Fitting a small binder to an acetyltransferase

How does a small protein grip a surface that is part charged and part greasy? This site on the ribosomal-protein-alanine acetyltransferase of Shimia thalassica poses that problem, with arginine-rich helices and loops beside exposed hydrophobic side chains. All structures and binding outcomes here come from computation, and none has been measured.

Target sequence: MIPAGVLQFAPSTEASAIELAELRALAMKPGLTRLGRYDDTRVRSRFLETFSPEHTTQVLDNGLLAAFFVLREQDDHLLLDHLYVHPDWQGQNIGRRVINHVIDQSSTKGLPVRLMALKESPANQFYQSCGFHKTGETAFDILYERPLP

Starting binder, 72 residues: MSYADELIELSGRLTPSEKHEMASFVGAVLSGYPPTERASRMFDEEAKRRVKALSEADKERLLAFLAQFVDH

In silico complex, binder last:
């Protein structure tokens, strides 16, 4: 019996593509709808066009897909490109537990973590609570970095 | 035809991911921030100069148009 609340981090494959695109669409729908930007086809195609199984990690709770994230190593940082939590796992700190995993990767590789969030998204407060600091902004995005521990 | 009109017309031939990258590129350039690696593969230094040279009215119009393409 797998202990309750233990997350397993597993690689994705090309076969994962559709399920991950659906998870992302479900996770983004409330926020994009609030901003007037949700479109069923675009949100799925946006992800599928750049899906990279080798950089994408599935997060499993008792074998069920609870979340996924994309982490890419760049020359001087790790880029957290996507992090999405399945709506059925909301309120269980899955996102923070994923960030803790990413922080471990950051320490192991000796690289800080960077990401972007849409302006006015609830994700901004979440990343700040995880130790990410604003480093800049564009017309549409807030830029974040979490320095090495 | 202004460069803003050219980009708006071009957008009709772009995929959803490419539309997002166009918005990201223009948003970064007009804010004085470097474009992402992905955006830089689509838009070169000439495009950057032409975006920076837009009239204030065209900058506003282009950003308002591109906002619909931003989704992460």
């Amino acid at each position: 019996m797998i202990p309750a609340g233990v997350l397993q981090f597993a690689p994705s494959t090309e076969a994962s593509a559709i399920e991950l695109a659906e998870l992302r669409a479900l996770a983004m729908k409330p926020g994009l709808t609030r901003l007037g930007r949700y479109d069923d086809t675009r949100v799925r195609s946006r992800f599928l066009e750049t899906f990279s199984p080798e950089h994408t990690t599935q997060v499993l709770d008792n074998g069920l897909l609870a979340a996924f994230f994309v982490l890419r190593e760049q020359d001087d940082h790790l880029l957290l490109d996507h992090l999405y939590v399945h709506p059925d796992w909301q309120g269980q700190n899955i996102g923070r537990r994923v960030i803790n995993h990413v922080i471990d990767q950051s320490s192991t590789k000796g690289l800080p973590v960077r990401l972007m969030a849409l302006k006015e998204s609830p994700a901004n407060q979440f990343y700040q609570s995880c130790g990410f600091h604003k480093t800049g902004e564009t017309a549409f995005d807030i830029l974040y970095e979490r320095p090495l521990p | 035809m202004s460069y803003a009109d050219e980009l708006i017309e071009l957008s009709g031939r772009l995929t959803p991911s490419e539309k997002h990258e166009m918005a990201s590129f223009v948003g970064a350039v007009l804010s004085g921030y470097p474009p992402t690696e992905r955006a830089s593969r689509m838009f070169d230094e000439e495009a950057k100069r032409r975006v920076k040279a837009l009239s204030e009215a065209d900058k506003e119009r282009l950003l308002a148009f591109l906002a619909q393409f931003v989704d992460h």

The starting binder lays helix 2 against the target's Arg46, Glu49 and Ala139, while helix 5 and the tail meet target Phe140, Leu118 and nearby arginines. Each mutant carries a single swap, made in the running best and compared with it.

1. Is the interaction with the target likely to be reinforced by A23N? Prediction: no, it is likely undermined severely. Binder Ala23, in helix 2, only grazes target Phe140, and with asparagine the model finds no reliable binding arrangement. A larger, polar group may fit poorly beside that aromatic ring.

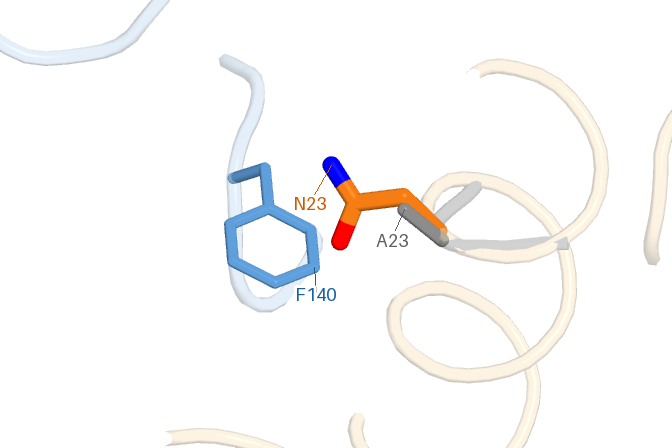
A23N near target Phe140, laid onto the earlier design's pose, with the old side chain gray, the new one orange and the target blue. In every panel, a dashed line is a polar contact in that particular model; the description keeps to bonds found in a majority of the models.

2. How does the V70T mutant stack up against the running best on binding? Prediction: roughly level. In the binder's tail, Val70 rests against target Leu118 and Phe140. Threonine, similar in shape but more polar, keeps only Phe140, apparently at little cost. Valine stays.

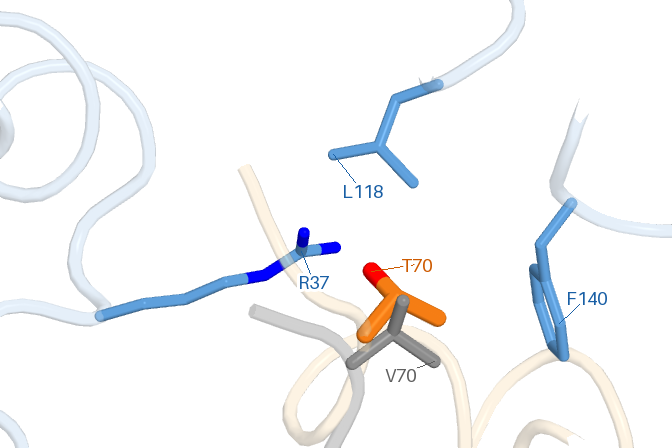
V70T with target Arg37, Leu118 and Phe140.

3. Does T15K strengthen the binder's hold on the target? Prediction: yes, it strengthens binding. Binder Thr15, just before helix 2, hydrogen-bonds to target Glu49. Lysine lies against that glutamate instead, and binder Ser17 gains a hydrogen bond to it. Opposite charges may help, though no salt bridge appears there. In the tail, Asp71 switches its salt bridge from target Arg46 to Arg37, and His72 bonds to Arg37's backbone. T15K becomes the running best.

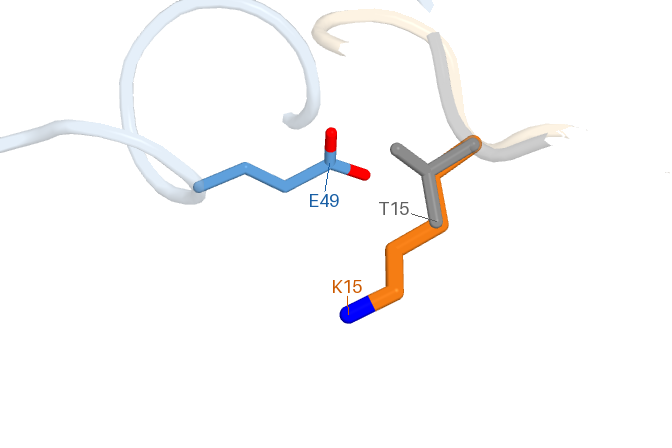
T15K with target Glu49.

4. Is L66R likely to reinforce the interaction? Prediction: no, it likely does serious damage. Binder Leu66, in helix 5, sits against target Phe140, whereas the arginine mutant has no dependable docked structure. A long, charged side chain is probably a poor substitute in this greasy contact.

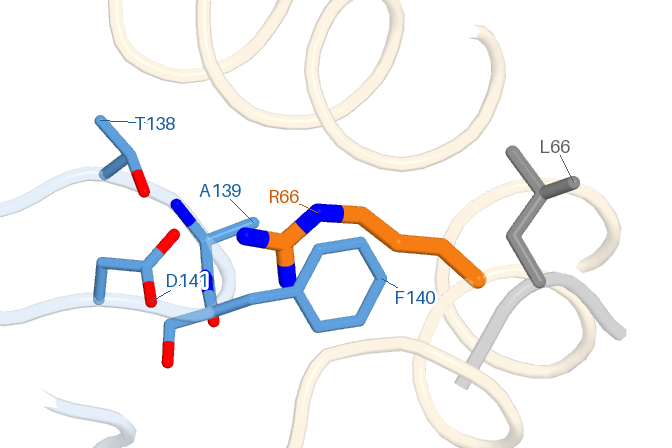
L66R laid onto the earlier design's pose, with target Thr138, Ala139, Phe140 and Asp141.

5. Where does D71Q stand against the running best? Prediction: far behind it. Asp71, in the binder's tail, touches target Leu32 and forms a salt bridge with Arg37. Glutamine removes the negative charge, and no convincing complex emerges. The charge plausibly helps seat the tail among the target's arginines.

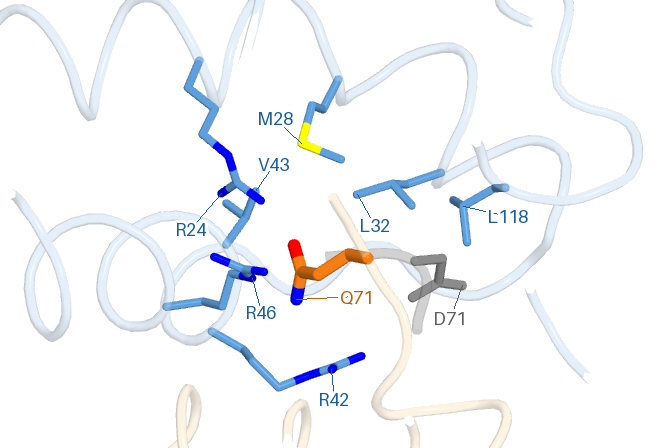
D71Q with target Arg24, Met28, Leu32, Arg42, Val43, Arg46 and Leu118.

6. Does K19R tighten the binder's grip? Prediction: no, binding gets weaker. Neither lysine nor arginine at this helix 2 position makes lasting contact with the target. Elsewhere, binder Asp71 leaves target Leu32 and Arg37 for Arg24, Met28 and Arg46, and binder His72 loses its backbone bond to Arg24. These distant shifts offer no clear explanation.

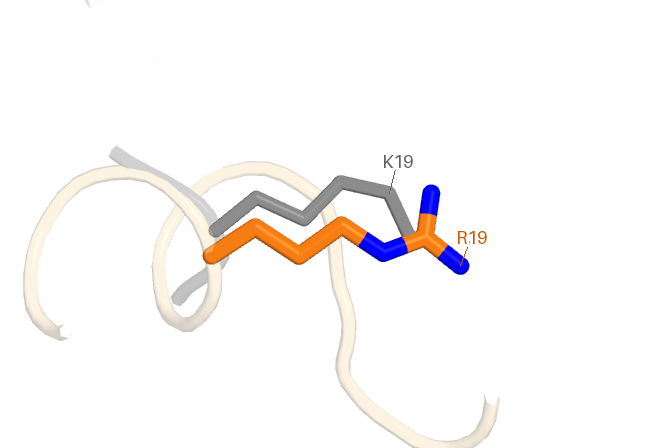
K19R, with no target residue close enough to be drawn.

7. Is the interaction likely to be reinforced by A23K? Prediction: no, it is likely undermined badly. Lysine replaces the binder alanine that brushes target Phe140, and the model cannot settle on a complex. Like asparagine, it is bigger and more polar than alanine, so either property could be responsible.

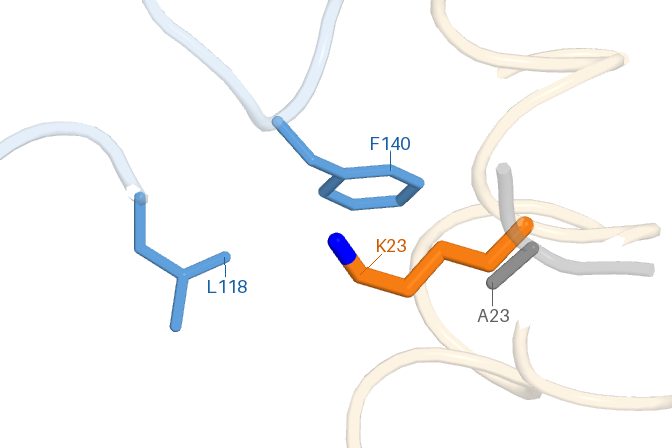
A23K laid onto the earlier design's pose, with target Leu118 and Phe140.

8. How does H72Y stack up against the running best? Prediction: a long way behind. His72, the binder's last residue, nestles against target Leu32, Arg37, Arg42 and Val43, with hydrogen bonds to Arg24, Arg37, Arg42 and Arg46, some through its backbone. Tyrosine leaves the placement uncertain. Its bigger ring may be unable to reproduce histidine's fit and bonding.

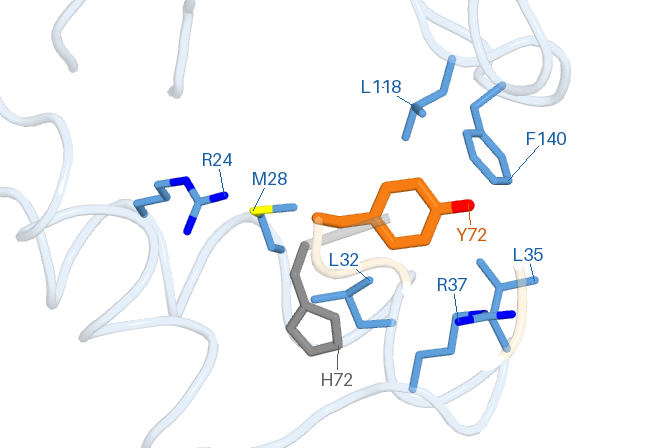
H72Y with target Arg24, Met28, Leu32, Leu35, Arg37, Leu118 and Phe140.

9. Does L66I strengthen the hold on the target? Prediction: no, binding gets much weaker. Isoleucine is as greasy as the binder leucine touching target Phe140, yet it yields no trustworthy complex. Together with L66R, this suggests that leucine's shape matters. Isoleucine branches closer to the backbone, which could disturb the contact or helix 5 itself.

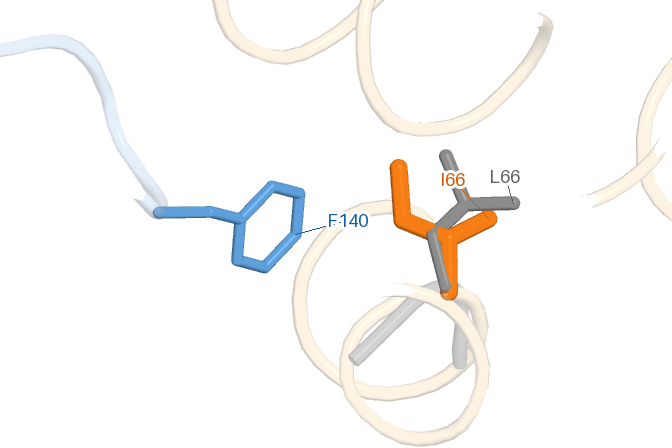
L66I laid onto the earlier design's pose, with target Phe140.

10. Is S31N likely to reinforce the interaction? Prediction: no, it is likely weakened sharply. Binder Ser31, in helix 2, touches target Thr138 and hydrogen-bonds to the backbone of Ala139. Asparagine can also form hydrogen bonds, but the mutant does not dock reliably. Its extra length may be unwelcome so near the target's main chain.

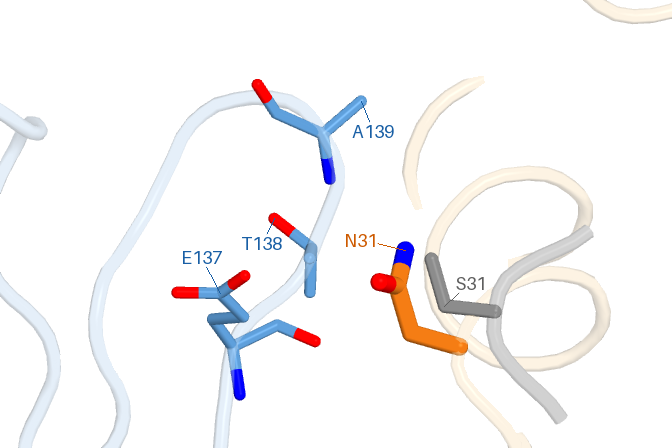
S31N with target Glu137, Thr138 and Ala139.

11. How does R38A compare with the running best on binding? Prediction: far behind it. Binder Arg38, in helix 3, sits near the like-charged target Arg72, so removing it might seem helpful. Yet alanine gives no well-defined complex. Arg38 pairs with target Asp81 in the starting design, but not steadily in the running best, so the contacts leave this result unexplained.

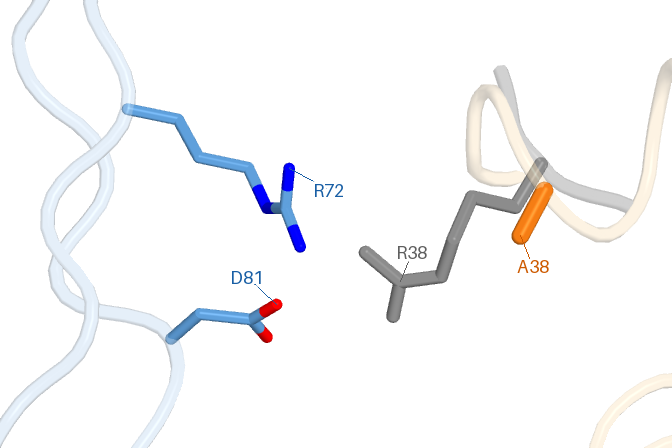
R38A with target Arg72 and Asp81.

12. Does D71K improve the binder's hold? Prediction: no, binding gets far weaker. Lysine reverses the charge that pairs binder Asp71 with target Arg37, and no credible bound arrangement remains. With glutamine also faring poorly, the likely lesson is that this arginine-rich patch favors an acid.

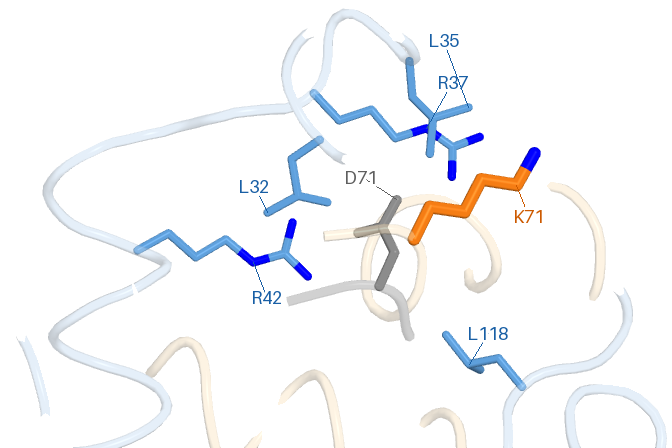
D71K laid onto the earlier design's pose, with target Leu32, Leu35, Arg37, Arg42 and Leu118.

13. Is the interaction likely to be reinforced by S31H? Prediction: no, it is likely undermined heavily. A ring replaces the small binder hydroxyl that reaches target Ala139's backbone, and the model loses any clear docking. As with asparagine, crowding against the target's loop is a reasonable guess.

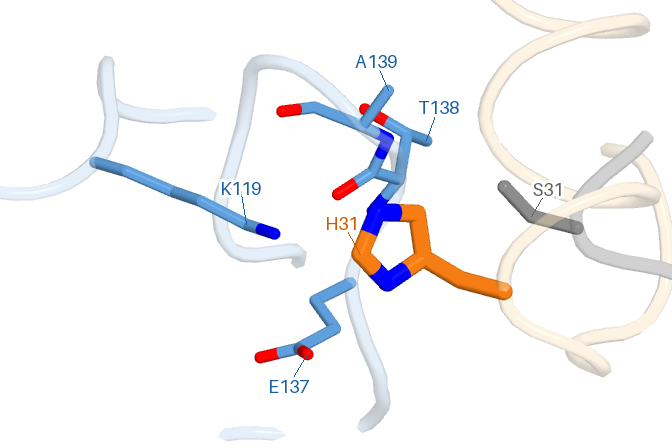
S31H with target Lys119, Glu137, Thr138 and Ala139.

14. How does R38Y measure up to the running best? Prediction: behind it. The binder's tyrosine removes the like-charge pairing but only skims target Arg72. Binder Leu66 loses target Phe140, and the tail rearranges. Since both neutral replacements fall short, arginine's charge or reach may contribute something the contacts do not reveal.

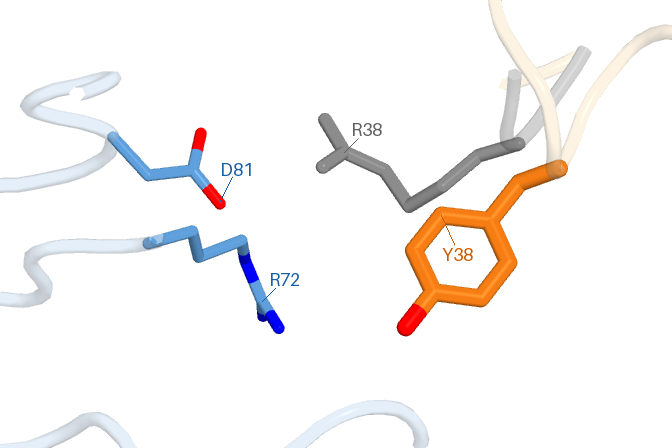
R38Y with target Arg72 and Asp81.

15. Does Y33Q strengthen the binder's grip? Prediction: yes, it strengthens binding. Tyr33, in the binder loop after helix 2, spreads over target Gly136, Glu137, Thr138 and Leu143. Glutamine keeps just Thr138 and Leu143, and perhaps its slimmer, flexible chain sits more easily there. Binder Ala67 gains a backbone bond to target Arg37, and binder Asp71 moves to Arg24 and Arg46. R38Y shows those shifts too, so they cannot alone explain the gain. Y33Q joins T15K in the running best.

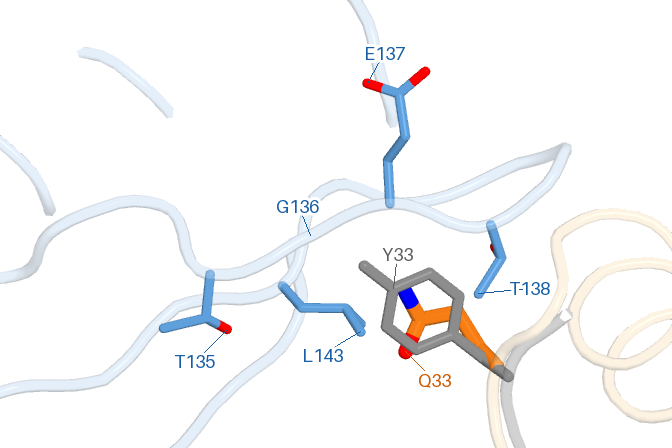
Y33Q with target Thr135, Gly136, Glu137, Thr138 and Leu143.

16. Is the interaction likely to be reinforced by K19Q? Prediction: yes, likely reinforced. Where binder Lys19 has no lasting partner, glutamine hydrogen-bonds to target Arg42, and binder Phe69 now rests against that arginine too. A neutral amide can accept a hydrogen bond from arginine, whereas lysine and arginine would repel it, which may explain the preference. The swap is kept.

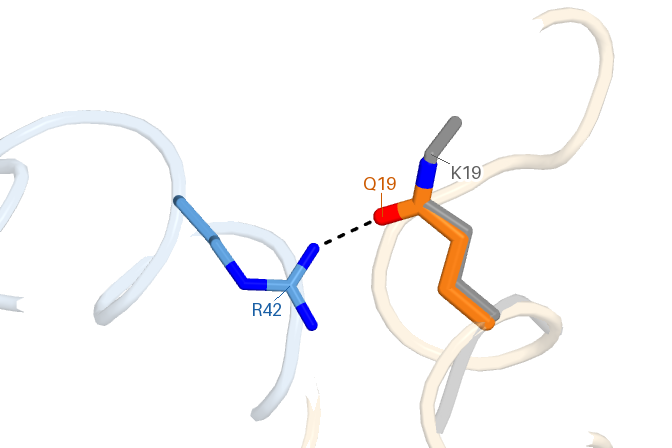
K19Q with target Arg42.

The best design overall is T15K/K19Q/Y33Q, predicted to bind far better than the starting binder.

Final sequence: MSYADELIELSGRLKPSEQHEMASFVGAVLSGQPPTERASRMFDEEAKRRVKALSEADKERLLAFLAQFVDH

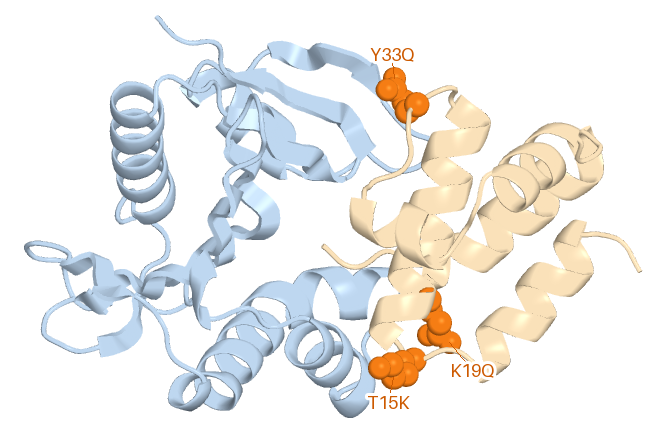
The final complex, with the target pale blue, the binder pale orange and the side chains that differ from the start as orange spheres.

So what does this target want? Along its helical face, the predictions favor binder Lys15 beside target Glu49 and a neutral hydrogen-bond acceptor, Gln19, beside Arg42. Binder Pro16, Ser17 and His20 also line that face, though they go untested. Around the target loop holding Ala139 and Phe140, the predictions favor small binder residues at Ala23 and Ser31, leucine's shape at 66, and glutamine over tyrosine at 33. Untested binder Gly27 and Leu63 also meet this loop, and position 70 accepts valine or threonine.

The binder's tail shifts between models, but does best with acidic Asp71 among the target's arginines and with histidine at 72. Binder Arg38 is worth keeping despite its positive neighbor. The predictions argue against larger polar side chains at 23 or 31, positive charge at 19, loss of the acid at 71, tyrosine at 72, and even the mild-looking change to isoleucine at 66.